# Side-chain changes in a minibinder against a DUF1684 protein

A tryptophan set in a loop of proline, glycine and serine is the landmark of this site. The target is a DUF1684 domain-containing protein from the Terrabacteria group, possibly a single domain, and the binder is a 67-residue, three-helix miniprotein. All structures and binding effects here were predicted by computation, and none was measured.

Target sequence: MSPRRPEIGGGGPTPTPSAEPGASLALWDWRRSVADLYAEVRRLPPREGWEVWVTERRSLLRTHPQSPVTAPERPTTELPVFPYDPTFRLVATVEAAPTRPIALPMSAGSMVPAHAFGLVHLELGGTACDLTLFWLEDYAGGVFLPFRDSTNGISTYGGGRYLLDTAKGADLGGMRGEVVLDFNFAYHPSCAYDPGWSCPLAPTENHLPVAVEAGERLA

Starting binder: MVDLSNFSEEDKEEVIYLVQQVRYYRGLQMYMGGTKEESEKVIQELNKQIEEIAEKNGVEMLLLLLL

Here is the predicted structure of the unmutated complex.
Amino acid sequence: MSPRRPEIGGGGPTPTPSAEPGASLALWDWRRSVADLYAEVRRLPPREGWEVWVTERRSLLRTHPQSPVTAPERPTTELPVFPYDPTFRLVATVEAAPTRPIALPMSAGSMVPAHAFGLVHLELGGTACDLTLFWLEDYAGGVFLPFRDSTNGISTYGGGRYLLDTAKGADLGGMRGEVVLDFNFAYHPSCAYDPGWSCPLAPTENHLPVAVEAGERLA
Amino acid sequence: MVDLSNFSEEDKEEVIYLVQQVRYYRGLQMYMGGTKEESEKVIQELNKQIEEIAEKNGVEMLLLLLL
């Protein structure tokens, strides 16, 4: 007879462990799938890469056990997007700055610490804009670029969107002090699909004063 | 980088443990989905304890959370 582990919570409320082997294997597969998708995107011309991204992100949302879409809704999930607009693809020089600690708001109301490490200057629709790049350490480290714009709560999620999350594989590339900022790949954080998630959101300095009509949207 | 050299050994050990616990529960919220309510209650309590240590030792809580 095989030894059995004691049941957690059998005598009263205790936190449920998250480390079921199946859940960790699913998260590992999700991260690899996203990383593989973005590697393909980086090898293709921008519009062709975007078409692959729309197709494959929709497939991940519909089928993957780590999809933030609840299981009953997955098979019919669409991925509404704005029409592709090449003017929303930018390559920006990262202005180095001394790293500074910052508290990023979480959708549940707490905060997550990060380091601001770089600043990018861009022009969107003739308007000068800035975005700060963060290093989000809880992932074992990665570049994180959340933003808000004037579409939030109207045609996009009210909490804003992500452009980069490289520890989780969302990496549009760049080199030699530059970063690819292609807003056609802007996407909704998991908390936009299911309030059971709590996600880091853009701090005030990453609120853009324009409408970014590119990337994932609400239906 | 936060300087812990003036913390008592007890406070140093306690704050390191509490921050590790916050990271564990925040990870449940951010990567595992469906655990937000349980994790948020625990995070709030852990953050309160970390804040007390921060105040006692005259350091910013944000810097402790980055340990």

In the starting model, binder Gln29, Gly34 and Lys36 made backbone hydrogen bonds to the loop around target Trp197. The end of helix 1 lay against target Leu27, Met106 and Tyr139, while the leucines of helix 3 covered the strands carrying target Pro101 and Pro113. Each binder mutant was compared with the baseline, meaning the best design up to that point.

## Threonine in place of Gln29, arginine in place of Gly34, tyrosine in place of Glu40

Predicted binding was weaker. Binder Gln29 and Gly34 had made backbone hydrogen bonds to target Ser198 and Gly196, and their replacements kept neither. The tyrosine rested on target Ala108 and Ser198 but lacked the glutamate's bond to Ser110. Losing these bonds probably outweighed the added packing.

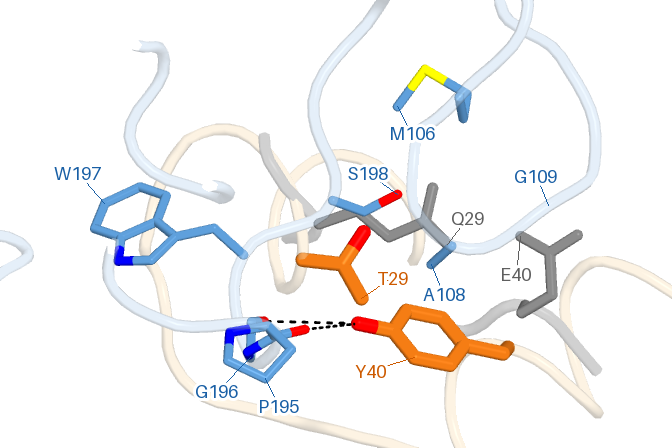
Tyrosine at 40 and threonine at 29 near target Ala108 and Ser198, with old side chains gray, new ones orange and target residues blue. Only one of the repeated predictions is pictured each time, with dashes for its possible hydrogen bonds; the discussion ignores those that don't recur across predictions.

## Valine in place of Gln29, isoleucine in place of Glu38 and Leu62

This mutant was a poorer predicted binder. The valine still touched target Ser198 but lost the backbone bond, perhaps because β-branched residues such as valine and threonine fit this helix end badly. In helix 3, Ile62 no longer reached target Pro101. Binder position 38 had no stable contact in either form.

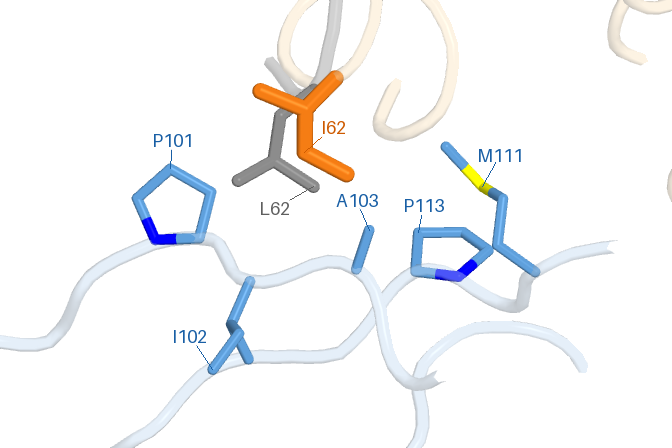
Isoleucine in place of Leu62, beside target Pro101, Ile102 and Pro113.

## Phenylalanine in place of Met30, Tyr31 and Met32

Together these changes were predicted to weaken binding. The binder shifted, and its position 30 traded target Met106 and Pro200 for Tyr139 and Lys168. Binder Phe31 only grazed the surface, and Phe32 lost the contact with target Leu27. Three consecutive rigid rings may have been too much to seat here.

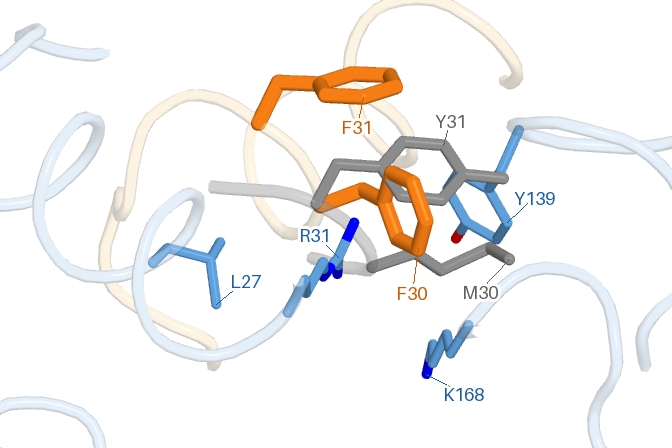
Phenylalanines at 30 and 31 near target Leu27, Tyr139 and Lys168, with the old binder overlaid on the new pose.

## Lysine in place of Val22, tyrosine in place of Met30, phenylalanine in place of Tyr31

Predicted binding was reduced. The mutant could not be placed reliably, so its contacts offer no explanation. Binder Val22 had made no lasting target contact, whereas Met30 and Tyr31 sat in the interface, making those two changes the likelier causes.

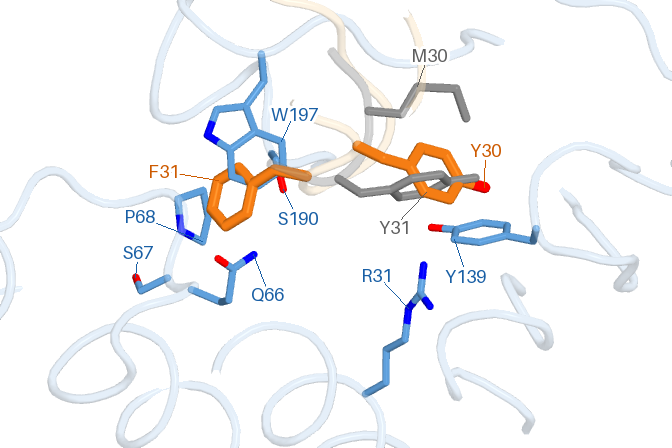
Tyrosine at 30 and phenylalanine at 31, overlaid on the baseline pose near target Arg31, Gln66 and Tyr139.

## Glutamine in place of Lys12, phenylalanine in place of Gly27, isoleucine in place of Val42

Predicted binding was stronger, and all three changes entered the baseline. None of the old residues had touched the target consistently. Now Phe27 in helix 1 lay against target Leu27 and Tyr139, and Ile42 in helix 2 reached target Ile8 and Pro17. Binder Gln12 stayed out of contact, so the added nonpolar packing is the plausible source of the gain.

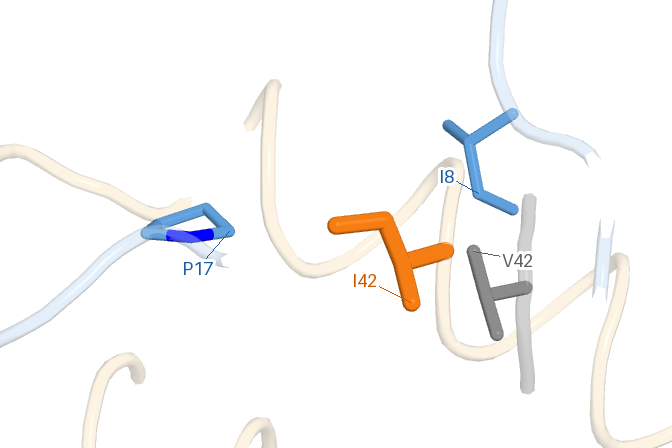
Isoleucine in place of Val42, beside target Ile8 and Pro17.

## Isoleucine in place of Met32, phenylalanine in place of Gly33, tyrosine in place of Glu40

The result was a poorer predicted binder than the new baseline. The isoleucine kept target Ala19 and Ala23 but lost Leu27, and the tyrosine touched target Ser110 without a hydrogen bond. Binder Phe33 gained packing around target Trp197, yet neighboring Gly34 lost its bond to target Gly196, suggesting that bulk distorted the binder's turn.

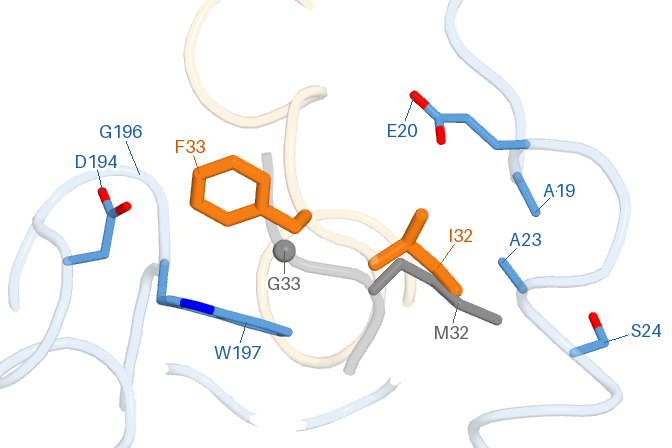
Isoleucine at 32 and phenylalanine at 33, near target Ala19, Ala23 and Trp197.

## Aspartate in place of Glu10, serine in place of Met30, glutamate in place of Leu46

Predicted binding was far weaker, and no dependable pose emerged. Binder Met30 had rested on target Met106 and Pro200, and binder Leu46 on target Pro6, while the glutamate at 10 was peripheral. Making two nonpolar contact residues polar probably did the damage, though their effects cannot be separated.

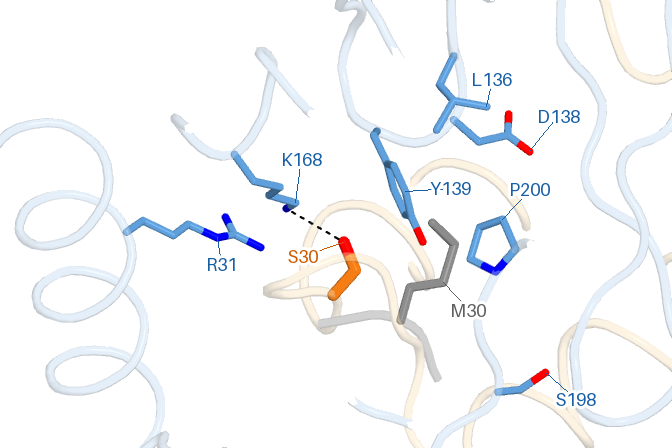
Serine in place of Met30, among target Tyr139, Lys168 and Pro200.

## Asparagine in place of Met30 and Glu40

This pair was predicted to weaken binding greatly. In a shifted pose, binder Asn30 left the methionine's partners for target Arg31 and Tyr139, and binder Asn40 lacked the bond to target Ser110. Binder Phe27 also came off target Leu27. A short amide seems a poor substitute for methionine's long, nonpolar chain.

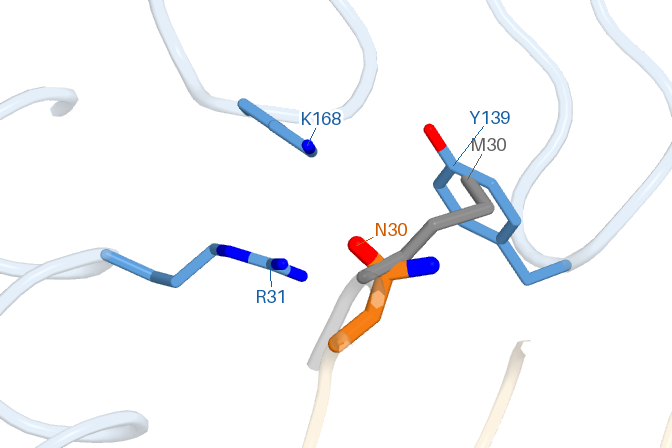
Asparagine in place of Met30 near target Arg31, Tyr139 and Lys168, with the old binder overlaid on the new pose.

## Aspartate in place of Gln29, valine in place of Lys36, tryptophan in place of Glu45

Predicted binding was sharply reduced, and the binder's placement was uncertain. Binder Gln29 and Lys36 had both held the backbone of the target's Trp197 loop, whereas binder Glu45 only brushed target Pro6. Disturbing both sides of the turn at once may have released that loop.

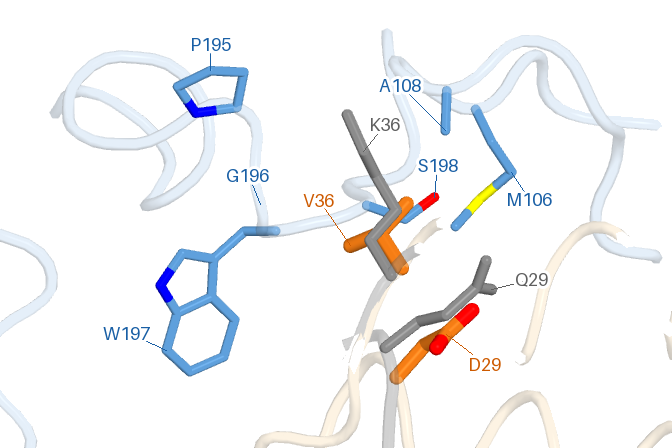
Valine at 36 and aspartate at 29, near target Gly196, Trp197 and Ser198.

## Isoleucine in place of Tyr17, glutamate in place of Arg26, proline in place of Leu66

This was a much poorer predicted binder, with no trustworthy pose. The tyrosine had hydrogen-bonded to target Arg5, the arginine had paired with target Asp138, and the leucine had covered target Pro101, Pro113 and His115. Charge repulsion near the aspartate, or a proline disrupting the end of helix 3, could each have contributed.

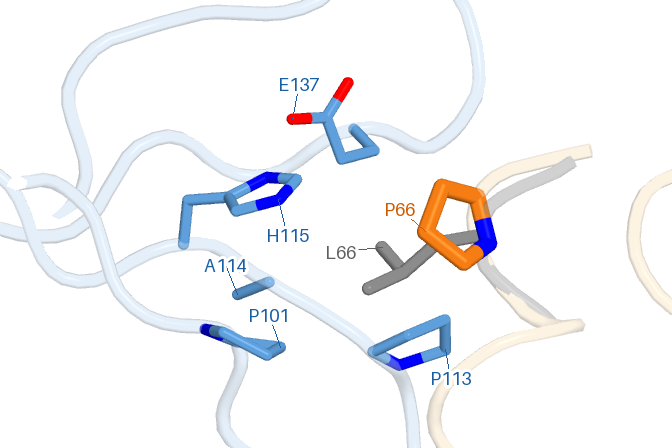
Proline in place of Leu66, overlaid on the baseline pose near target Pro101, Pro113 and His115.

## Phenylalanine in place of Glu13, leucine in place of Tyr31

Predicted binding was much weaker, and the mutant's contacts could not be assigned. Binder Glu13 had hardly met the target, but Tyr31 had lain against target Leu27, Tyr139 and Lys168. Leucine may have fitted poorly there, since it offers nothing polar to a partly charged site.

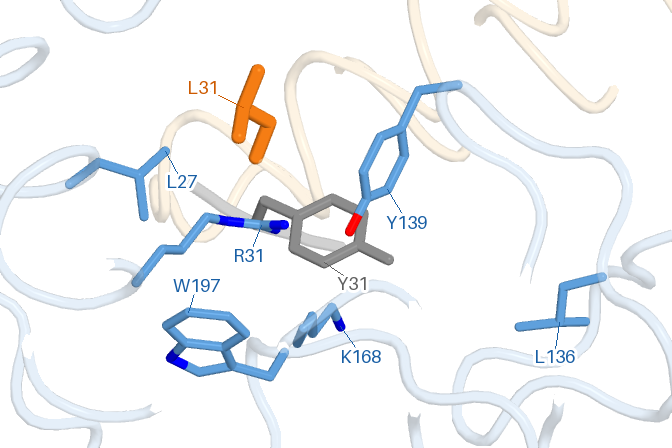
Leucine in place of Tyr31, among target Leu27, Arg31, Tyr139 and Lys168.

## Arginine in place of Tyr25, methionine in place of Leu28, tyrosine in place of Glu40

These changes were predicted to weaken binding. Binder Tyr25 had covered target Thr16 and Pro17, a contact the arginine largely gave up, perhaps because a flat ring suits proline better. The methionine gained packing against target Ala19. As in both earlier mutants carrying it, binder Tyr40 made no hydrogen bond to target Ser110.

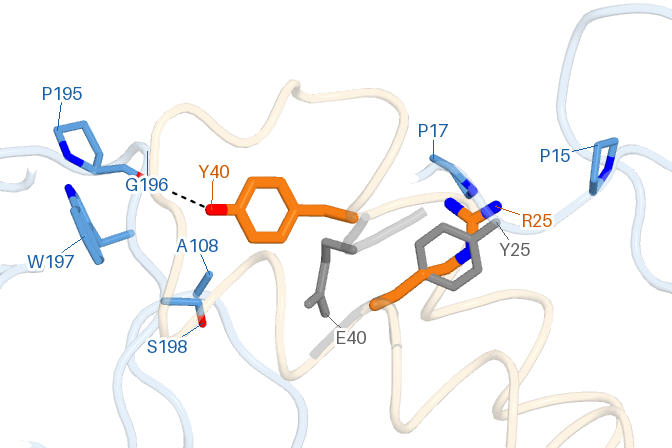
Tyrosine at 40 and arginine at 25, with target Pro17, Ala108 and Trp197.

## Methionine in place of Tyr17, aspartate in place of Tyr31, alanine in place of Lys36

Predicted binding was far stronger, and this mutant became the baseline. Where the tyrosine had simply packed, binder Asp31 formed salt bridges with target Arg31 and Lys168, a hydrogen bond to Tyr139 and a backbone bond to Gln66. A carboxylate between two positive groups is the likeliest explanation, although it was never tried alone.

Binder Ala36 kept the backbone bond to target Gly196, and neighboring Thr35 added another, so the long lysine appeared dispensable. Binder Met17 gave up the hydrogen bond to target Arg5.

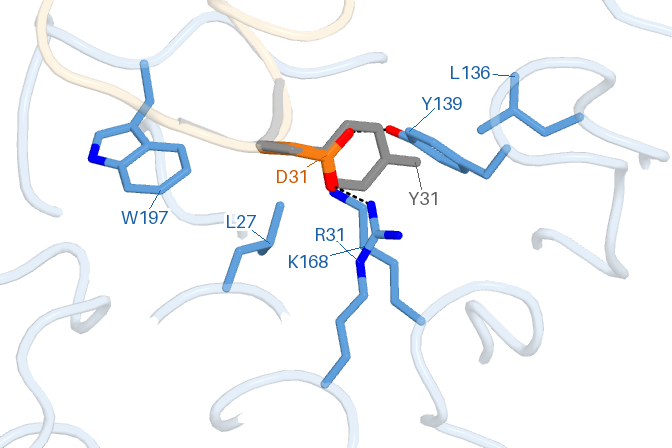
Aspartate in place of Tyr31, among target Arg31, Tyr139 and Lys168.

## Lysine in place of Glu45, phenylalanine in place of Leu62

Predicted binding was reduced. The phenylalanine kept all the leucine's partners and added target Met111, while binder position 45 remained out of contact. Elsewhere, helix 2 lost packing against target Ala108 and Pro6. These contacts do not clearly explain the result.

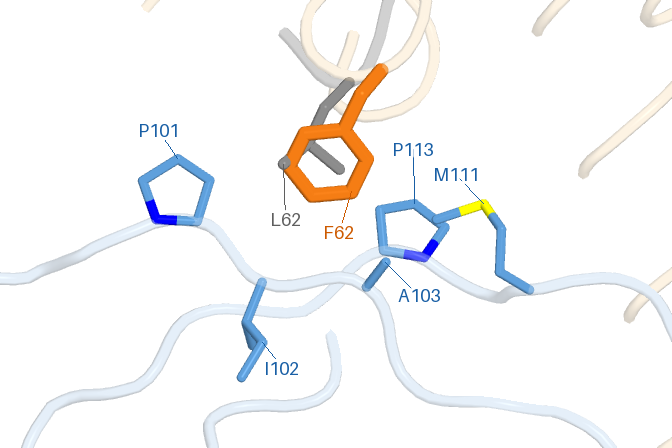
Phenylalanine in place of Leu62, beside target Pro101, Met111 and Pro113.

## Tyrosine in place of Met30, phenylalanine in place of Asp31, proline in place of Gly33

The mutant was a far poorer predicted binder. It adopted a different pose, with the changed residues gathered near target Arg176. The salt bridges to target Arg31 and Lys168 were gone, as was the methionine's packing, which suggests that this stretch had helped fix the binder's position.

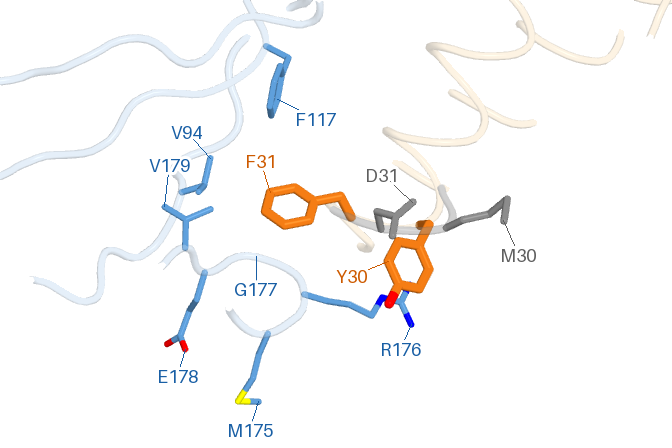
Phenylalanine at 31 and tyrosine at 30 near target Phe117 and Arg176, with the old binder overlaid on the new pose.

## Glutamate in place of Gln21, tyrosine in place of Asn47

Predicted binding was improved, and both changes were carried forward. The two amides had only skimmed the target. Glu21 in helix 1 now formed a salt bridge with target Arg5, while Tyr47 in helix 2 lay on target Ser110 and Met111 and bonded to the latter's backbone. Added charge and reach probably both helped. Binder Arg26 exchanged its salt bridge with target Asp138 for hydrogen bonds to the same Ser110 and Met111.

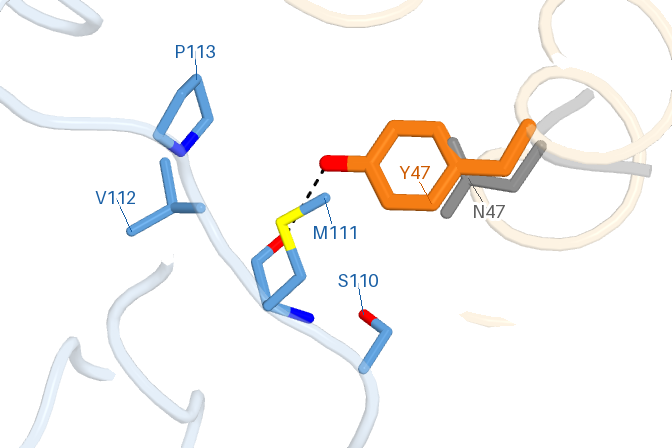
Tyrosine in place of Asn47, beside target Ser110 and Met111.

## Isoleucine in place of Glu38, tyrosine in place of Gln44, leucine in place of Tyr47

These helix 2 changes were predicted to weaken binding. Lacking a ring and hydroxyl, binder Leu47 lost both the packing and the hydrogen bond at target Met111. Binder Tyr44 found no stable partner, and the isoleucine's closer contact with target Pro17 apparently did not compensate.

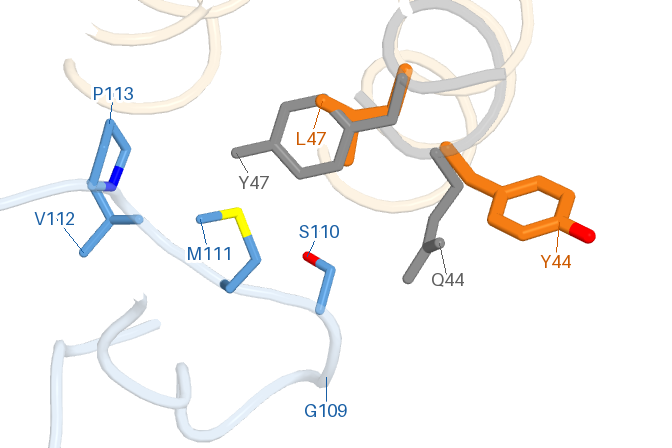
Leucine at 47 and tyrosine at 44, near target Ser110 and Met111.

## Leucine in place of Tyr24, isoleucine in place of Leu28, arginine in place of Met32

Predicted binding was weaker. The isoleucine kept target Pro17 but lost Ser18 and Ala19, and the arginine kept target Ala23 but lost Leu27 and the backbone bond to Gln66. Binder position 24 gave up its faint contacts. This largely nonpolar patch probably suited methionine better than a charged group.

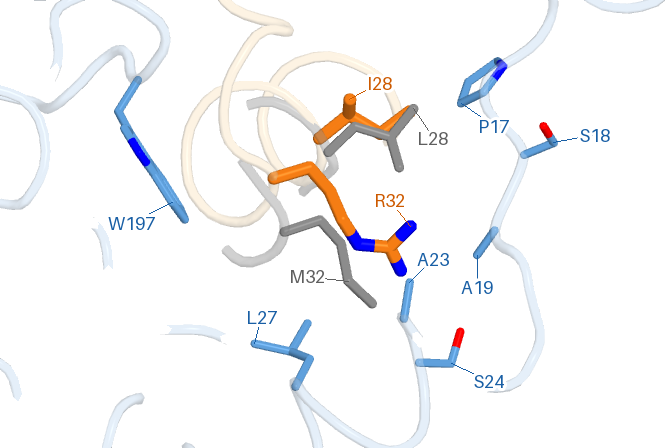
Arginine at 32 and isoleucine at 28, near target Pro17, Ala23 and Leu27.

## The overall best design and what the target wants

The best design combined Gln12, Met17, Glu21, Phe27, Asp31, Ala36, Ile42 and Tyr47. Its predicted binding was far stronger than that of the starting binder, and its interface was modelled with confidence.

Final binder: MVDLSNFSEEDQEEVIMLVQEVRYYRFLQMDMGGTAEESEKIIQELYKQIEEIAEKNGVEMLLLLLL

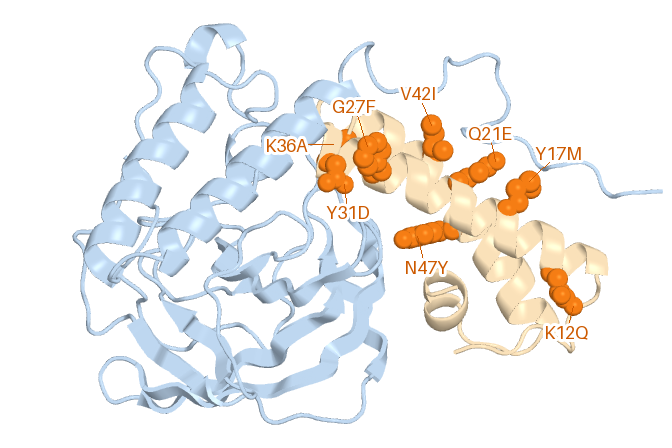
The final complex, with the target pale blue, the binder pale orange and side chains that differ from the start as orange spheres.

Because the changes came in groups, preferences at single positions remain inferences. The predictions favor an interface centered on the end of helix 1: aspartate at binder position 31 between target Arg31 and Lys168, flexible nonpolar methionines at 30 and 32, and phenylalanine at 27 against target Leu27. They also favor a turn that bonds to the backbone of target Gly196 and Ser198, built here from binder Gln29, Gly33, Gly34, Thr35 and a small Ala36.

Around that center, the favored binder has an acid at 21 for target Arg5, tyrosine at 25 and aliphatic residues at 28 and 42 for target Pro17, glutamate at 40 for target Ser110, and tyrosine at 47 for target Met111. Leucines in helix 3 cover target Pro101 and Pro113.

The predictions disfavored mutants with aromatic or short polar residues at binder position 30, purely nonpolar ones at 31, β-branched ones at 29, tyrosine at 40, or replacements for the turn's glycines.